A binder for this site on the DUF1214 domain-containing protein from Nitrobacteraceae has to handle several kinds of chemistry at once. The target's strands expose aromatic and small aliphatic side chains, while a neighbouring helix and loop present carboxylates, an amide and open backbone groups. The nonpolar surface has to be covered without leaving those polar groups short of partners.

Target sequence: MTKIVFLATAALAWAGPALANAFDDCVLNKMAGVTSDAAAKAIKEACLRKNSVVIDEGDLRGLRIVGGGYGRYGISNTAGFTAEVKNDTGYIVTEITFGIVIADGQPEYFRVDNFLYQEPGVIYTGLPPDPTVSMRIDPGRSHKFQFSVDRPEIDKKKKWNWFIAGAKGIVTR

Starting nanobody (VHH): DVQLQASGGGSVQAGGSLRLSCVASQNISSLYGMGWYRQVPGSQRERVALIARGLINYAGSVEGRFTISRDNAKNSIYLQMNNLKPEDSAVYYCRADSESDYWGQGTQVTVSS

In silico complex, binder last:
């Protein structure tokens, strides 16, 4: 059972039931003969993108901003947003489109598909067990992440607000 | 493409009310958001109201007087305009946001003193 290591890694990352879903099926079909870590990551990345569908409005209500805001982060003092999002949907969420409104202006929309978080003062010394953990938010999880947006109007204390305009994901169960 | 049809404009005396309607050609639950804008000749369009998932936002000049609402079954949004003032006179436009942005035809609102 030389291929069970890939299945165990994917299943352990989810901690979910042994239900086949479009992502797992895609990985199983594409991983045969792959020996490069970079190629394996690229295949998992492609499988997430290819099998993501738009989350309908009714289901999207389970995806909520529960914390965060505009600020500076990282060693480079990058301007942007820290978002904390709770995923109470039945989807592996792979993309979130945020709407950002400054004062009475036109909403601006930002498609975020990289859910990295740079924790202040923490140096990560281990390898992640699943290279796709920053590419998704699993059902039942809260996830904190950052995305770069430089908006001097917010630095100048103009009021702002944000909302989840849309999302994509892969149905589980 | 989303097509938007705005209606409900007209002439009214100061202090009066009007209700604007905007009907979309596609299911509005799939849109990022919708809103009402207005334009006086020689000026840029300004946003009057926004309705989006989890957020309703008004321009400061209309807050408390205007109410935006949404009816998914009719693929429509509305703007209830109360206590109208002469400075509210403008062409009002409906806007929808998705991966692209779409504008409706304007509807004229004229408020006489």
């Amino acid at each position: 059972m030389t291929k069970i290591v890939f299945l165990a890694t994917a299943a352990l990352a989810w901690a979910g039931p042994a239900l086949a879903n479009a992502f797992d099926d895609c990985v199983l079909n594409k991983m045969a003969g792959v020996t490069s870590d970079a190629a394996a990551k690229a295949i998992k990345e492609a499988c997430l993108r290819k099998n993501s569908v738009v989350i309908d409005e009714g289901d999207l209500r389970g995806l909520r901003i529960v914390g965060g805001g505009y600020g500076r982060y990282g060693i480079s003092n990058t301007a942007g947003f820290t978002a904390e999002v709770k995923n109470d949907t039945g989807y592996i969420v792979t993309e979130i489109t945020f709407g950002i409104v400054i004062a009475d202006g036109q909403p601006e929309y930002f498609r975020v598909d990289n859910f990295l978080y740079q924790e202040p003062g923490v140096i990560y010394t281990g390898l992640p067990p699943d290279p796709t953990v920053s590419m998704r938010i699993d059902p039942g999880r809260s996830h904190k992440f950052q995305f770069s947006v430089d908006r001097p109007e917010i630095d100048k204390k103009k009021k702002w607000n944000w909302f989840i305009a849309g999302a994509k994901g892969i149905v589980t169960r | 493409d989303v097509q938007l049809q705005a209606s409900g404009g007209g002439s009214v005396q100061a202090g009066g009310s009007l209700r604007l309607s905007c009907v979309a050609s596609q299911n509005i639950s799939s849109l990022y958001g919708m809103g009402w804008y207005r334009q006086v000749p020689g000026s840029q369009r300004e946003r009057v109201a926004l309705i989006a998932r989890g957020l309703i936002n008004y321009a400061g000049s209309v807050e408390g007087r205007f109410t935006i609402s949404r009816d998914n079954a009719k693929n429509s949004i509305y703007l209830q305009m109360n206590n109208l003032k002469p400075e509210d006179s403008a062409v009002y436009y409906c806007r929808a946001d998705s991966e692209s942005d779409y504008w409706g035809q304007g509807t004229q609102v004229t408020v006489s003193s």

Every structure and effect reported here is computed rather than measured. Numbering runs sequentially along each chain and follows no antibody scheme. Each candidate is made from, and compared with, the reference, meaning the best design up to that point.

The first candidate carries Y32L in CDR1, where the binder's tyrosine lies against T97, Y109 and A165 on the target's strands. The predicted affinity class for Y32L is compromised, and the starting design remains the reference. Leucine reaches the same three residues, so the difference probably lies in how well it covers them. A branched aliphatic group offers less flat surface than a ring, particularly beside the target's aromatic Y109.

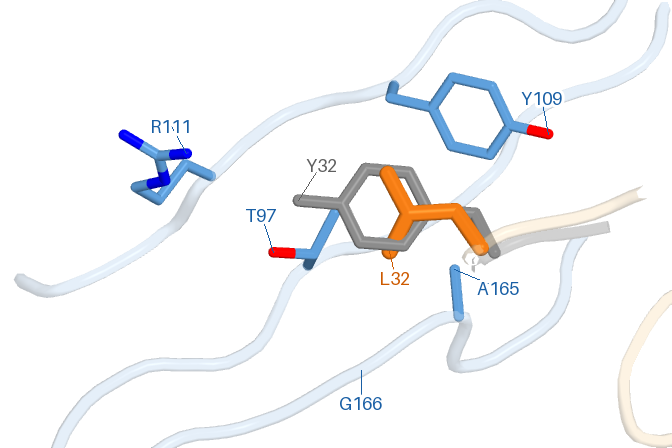
Y32L near target T97, Y109 and A165, with the old side chain in gray, the new one in orange and target residues in blue. Throughout, dashed lines are the polar contacts of just the one model drawn; the text goes by what most predictions agree on, which may be fewer bonds.

D101T alters a CDR3 aspartate that has no persistent contact with the target. This variant gives a predicted affinity gain and becomes the reference. Threonine has no persistent contact either, but the binder's framework shifts: Y37 now packs against target Q106, and R47 hydrogen-bonds to the backbone of target A103. Binder R95 stops packing against Q106 while keeping its hydrogen bond. The benefit appears indirect, and the contacts do not establish its cause.

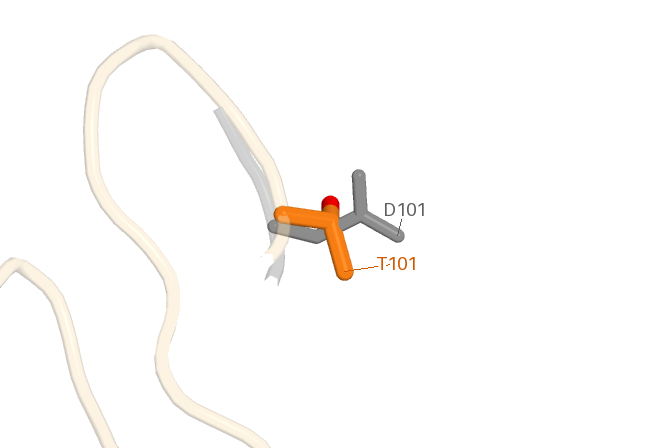
D101T, with no target residue near enough to be drawn.

A59Y enlarges a CDR2 alanine that only grazes target D104. Incorporating it is predicted to reduce affinity sharply, and the edit is dropped. The candidate cannot be placed reliably on the target, so its contacts are unknown. A plausible reading is that a phenol ring needs more room than the adjacent target loop leaves.

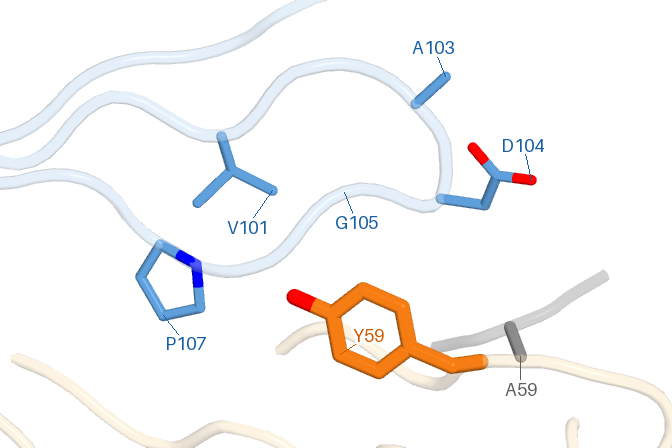
A59Y beside target V101, A103, D104, G105 and P107.

S29T adds a methyl group to a CDR1 serine that rests against E57 in the target's helix. Its predicted affinity class is essentially unaltered, so the reference keeps serine. Threonine meets E57 as well, and binder R47 picks up a hydrogen bond to the backbone of target D104 without evident benefit. The two small hydroxyl side chains seem interchangeable here.

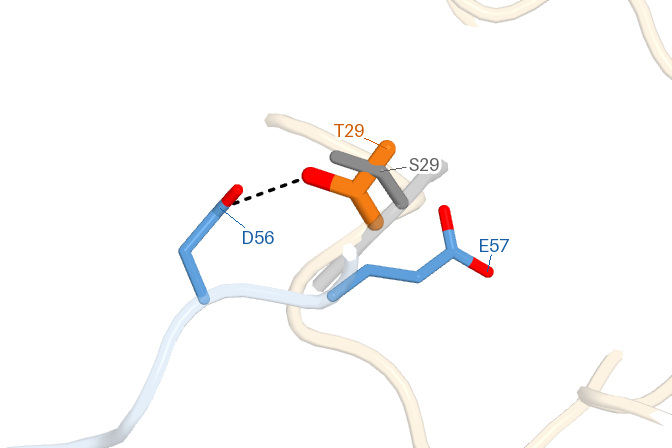
S29T next to target D56 and E57.

L50V shortens the CDR2 leucine that lies against target P107. The variant shows a large predicted loss of affinity and is not kept. No dependable binding geometry emerges for it. Valine is also hydrophobic, but it is shorter and branches closer to the backbone, which suggests that contact with the proline ring depends on reach and shape.

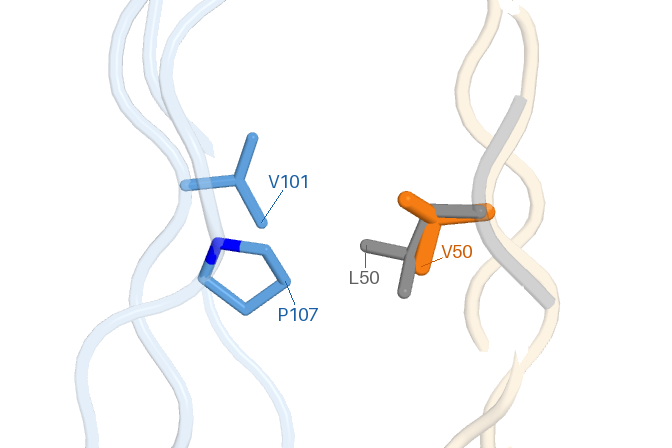
L50V with target V101 and P107.

S29A/Y32S/R95F changes three binder residues: S29 touches target E57, Y32 covers target T97, Y109 and A165, and R95 in CDR3 hydrogen-bonds to target Q106. Incorporating the set is expected to reduce affinity greatly, and the reference stands. The modelled complex is too uncertain to supply new contacts. Removing the ring at 32 and the hydrogen-bond donor at 95 could each be costly, but this candidate cannot apportion the loss.

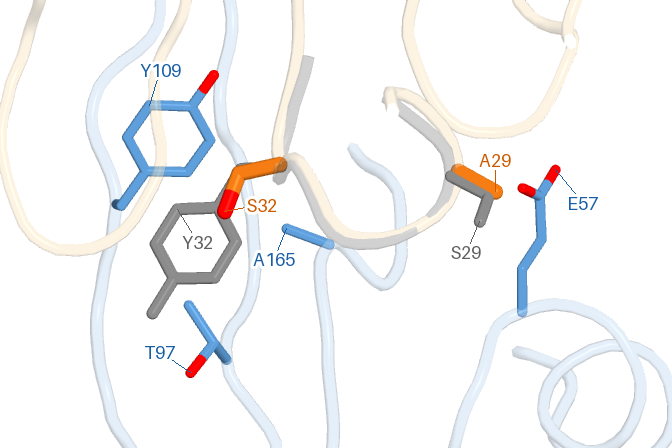
Y32S and S29A laid onto the earlier design's pose, near target E57, T97, Y109 and A165.

S29T/Y32W/G33A lies wholly within CDR1. Here S29 contacts target E57, Y32 sits on the target's T97, Y109 and A165 patch, and G33 only brushes Y109. The predicted affinity class is improved, and all three edits join D101T in the reference. T29 and W32 keep the partners of their predecessors, while A33 lightly contacts target Y109 and F163. Because S29T alone makes little difference, the gain more likely comes from the other two edits. The indole may cover the patch more fully and alanine may stiffen the backbone, but neither effect is isolated.

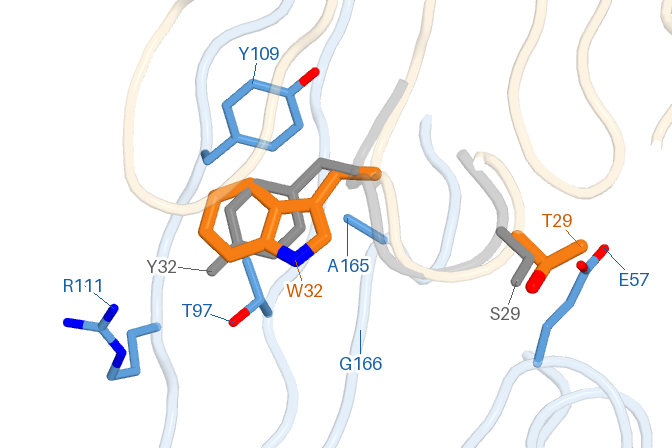
Y32W and S29T with target E57, T97, Y109 and A165.

A52Y/D97R replaces a CDR2 alanine that sits against target F163 and a CDR3 aspartate that both hydrogen-bonds to and packs against target Y109. This variant brings a large predicted affinity loss, and neither edit is retained. Its position on the target is unresolved. Tyrosine may crowd F163, and arginine substitutes a long cation for a short hydrogen-bond acceptor beside Y109. Either change, or both, could be responsible.

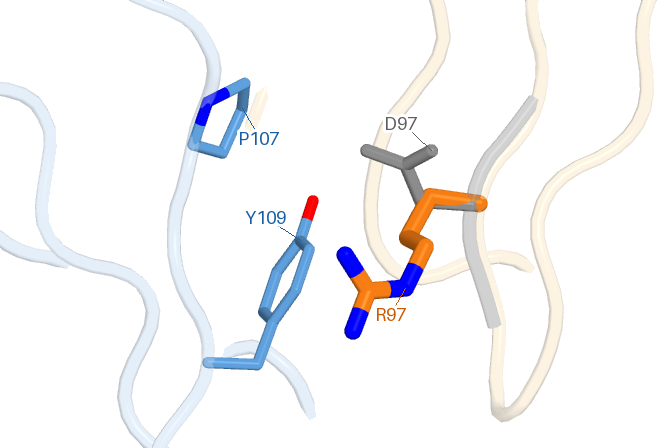
D97R superimposed on the earlier design's pose, beside target P107 and Y109.

R53E reverses the charge of a CDR2 arginine that, in the current reference, leans on target L60. Incorporating it is predicted to reduce affinity, so arginine stays. The glutamate packs against target R61 and forms a salt bridge with it, but also lies close to target E57. Repulsion between the carboxylates, together with the lost L60 contact, probably outweighs the new ion pair. A salt bridge has to be judged alongside the other charges around it.

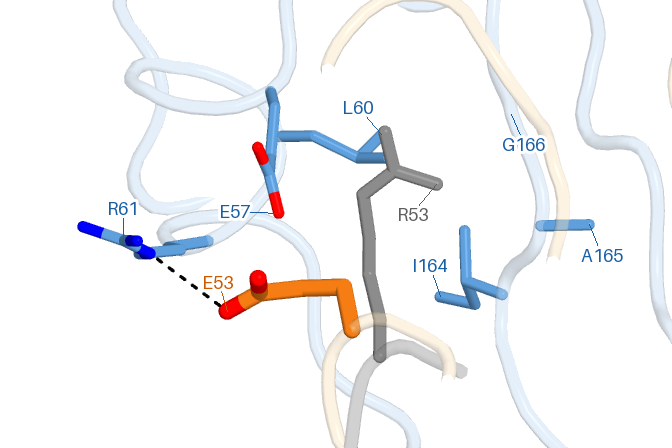
R53E among target E57, L60, R61 and A165.

R95T edits the CDR3 arginine that hydrogen-bonds to Q106 in the target's loop. The computed affinity class is severely compromised, and the reference is unchanged. Threonine makes no lasting contact with the target. Although its hydroxyl can form hydrogen bonds, it is presumably too short to reach the amide. This single edit also makes R95F a credible contributor to the loss predicted for S29A/Y32S/R95F.

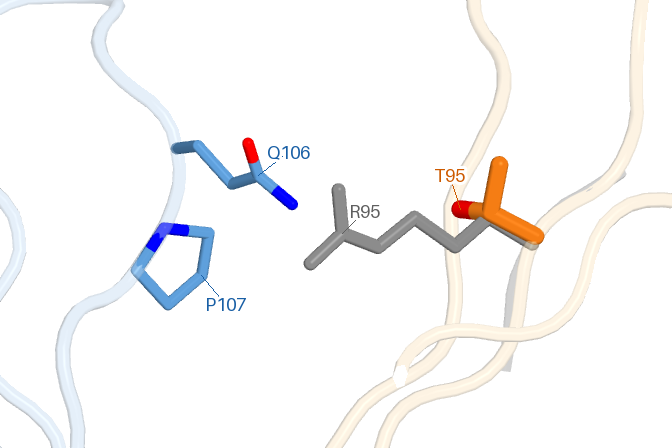
R95T near target Q106 and P107.

A52S adds a hydroxyl to the CDR2 alanine facing target F163. The variant is at approximate parity in predicted affinity and is not carried forward. Serine preserves the contact with the phenyl ring, so a little polarity seems acceptable in a side chain of similar size. This is compatible with crowding by tyrosine in A52Y/D97R, although it does not demonstrate it.

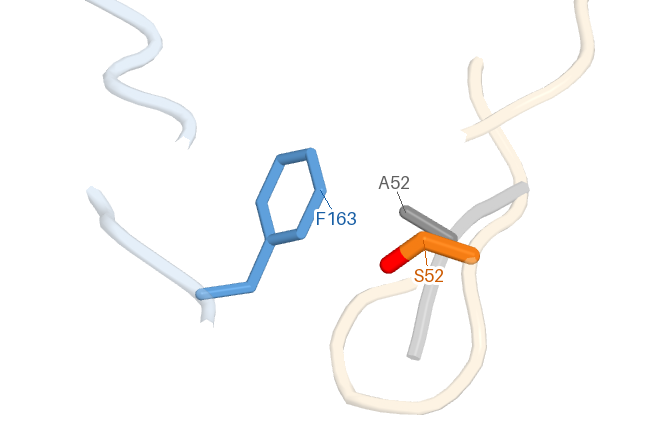
A52S beside target F163.

A33R/N57G changes two lightly engaged binder residues. A33 in CDR1 skims target Y109 and F163, and N57 in CDR2 skims target V101, A103 and N161. Incorporating the pair is expected to cut affinity steeply, and both edits are discarded. No trustworthy bound arrangement is found. Arginine may be too large and too charged for the space beside the two aromatic rings, while glycine may loosen CDR2. Their contributions cannot be separated.

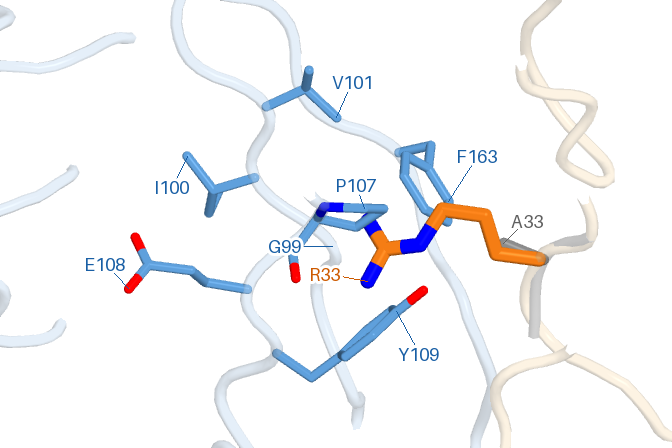
A33R placed on the earlier design's pose, with target V101, P107, Y109 and F163.

W32R replaces the CDR1 tryptophan that covers target T97, Y109 and A165. The predicted affinity class is compromised, and tryptophan is retained. Arginine still lies against Y109 and A165 but no longer engages T97. Together with Y32L, this suggests that neither length nor hydrophobicity alone is enough, and that the patch prefers a broad aromatic face.

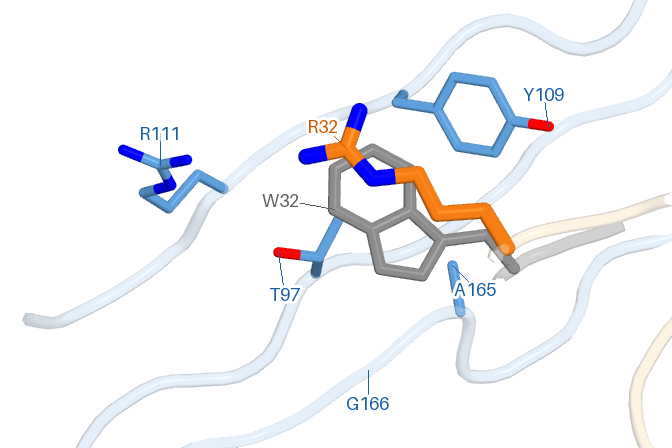
W32R with target T97, Y109, R111 and A165.

L31F/N57F introduces two phenylalanines. Binder L31 in CDR1 has no regular target partner, and N57 in CDR2 makes only glancing contact with target V101, A103 and N161. The variant yields a predicted affinity gain, and both edits enter the reference. F31 still lacks a regular partner, whereas F57 packs against V101 and N161, and binder R53 gains contact with target A165. Fuller coverage of the strands by F57 is the simplest explanation, but the edits are not tested separately and F31 could act indirectly.

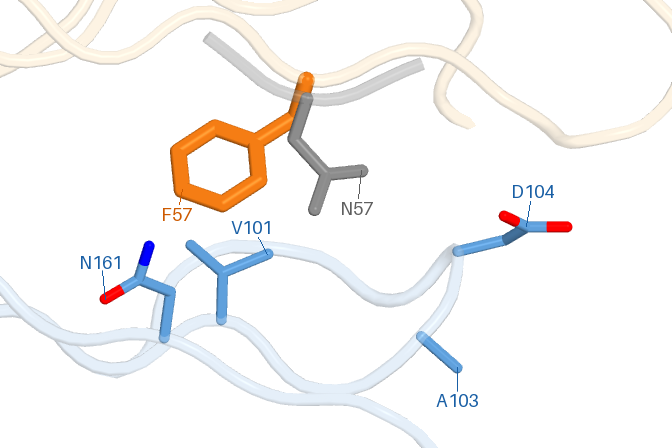
N57F near target V101, A103, D104 and N161.

R53V/F57N/R95T spans CDR2 and CDR3. In the reference, binder R53 lies along target E57, L60, F163 and A165, forming a salt bridge with E57 and a hydrogen bond to the A165 backbone. F57 covers target V101 and N161, and R95 hydrogen-bonds to target Q106. Incorporating these edits is predicted to reduce affinity greatly, and none is kept. V53 touches target E57, L60 and R61 but makes neither polar interaction, N57 only grazes target V101 and A103, and T95 has no stable contact. Binder A33 now packs against target F163, which evidently does not compensate. R95T alone already produces a large predicted loss, so the cost of the other two edits remains uncertain.

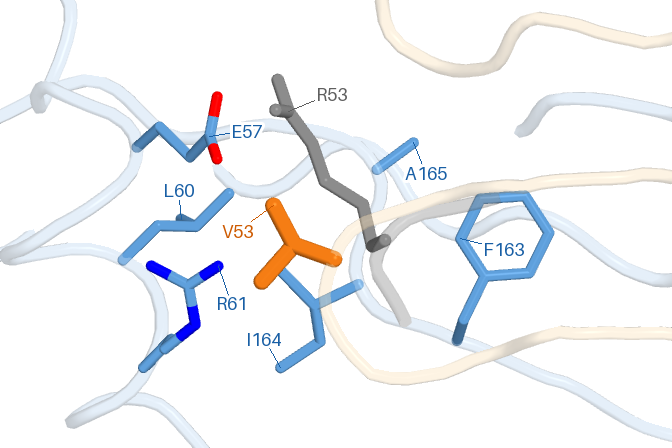
R53V among target E57, L60, R61, F163 and A165.

The best design overall is S29T/L31F/Y32W/G33A/N57F/D101T. Its predicted affinity is far better than that of the starting nanobody, and its interface is modelled with confidence.

Final sequence: DVQLQASGGGSVQAGGSLRLSCVASQNITSFWAMGWYRQVPGSQRERVALIARGLIFYAGSVEGRFTISRDNAKNSIYLQMNNLKPEDSAVYYCRADSESTYWGQGTQVTVSS

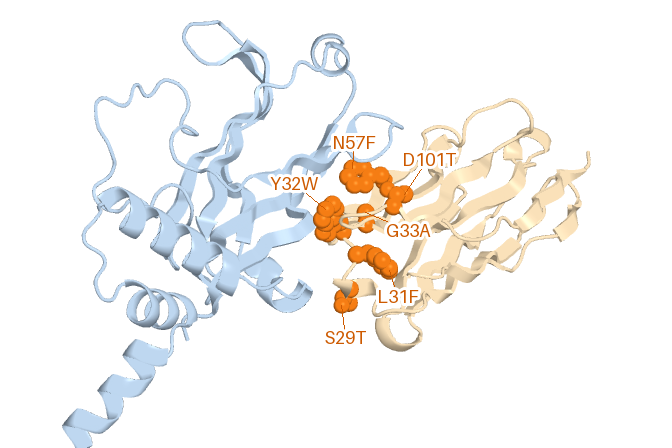
The whole final complex, with the target in pale blue, the binder in pale orange and the side chains that differ from the start as orange spheres.

Against this target, the predictions favor broad nonpolar side chains over the strands. Binder position 32 does best with an aromatic ring on target T97, Y109 and A165, and the best design pairs tryptophan there with phenylalanine at 57 on target V101 and N161, although each arrives with other edits. Leucine is favored over valine at 50, against target P107. Around target F163, the binder places L55 and small residues: alanine at 33, and alanine or serine at 52.

At the polar margins, the predictions favor arginine at binder position 95, reaching target Q106, and at 53, where it joins framework R70 in pairing with target E57. Serine or threonine serves at 29, and threonine is preferred to aspartate at 101 despite having no steady partner. The best design also keeps binder D97 on target Y109, and framework Y37 and R47 on the target loop from A103 to Q106, though none of these is tested alone. The predictions argue against shortening binder residues 50 or 95, giving up the ring at 32, placing an acid at 53 or putting tyrosine at 59. Bulky residues at 33 and 52 and a charge reversal at 97 also look unfavorable, on the weaker evidence of combined edits.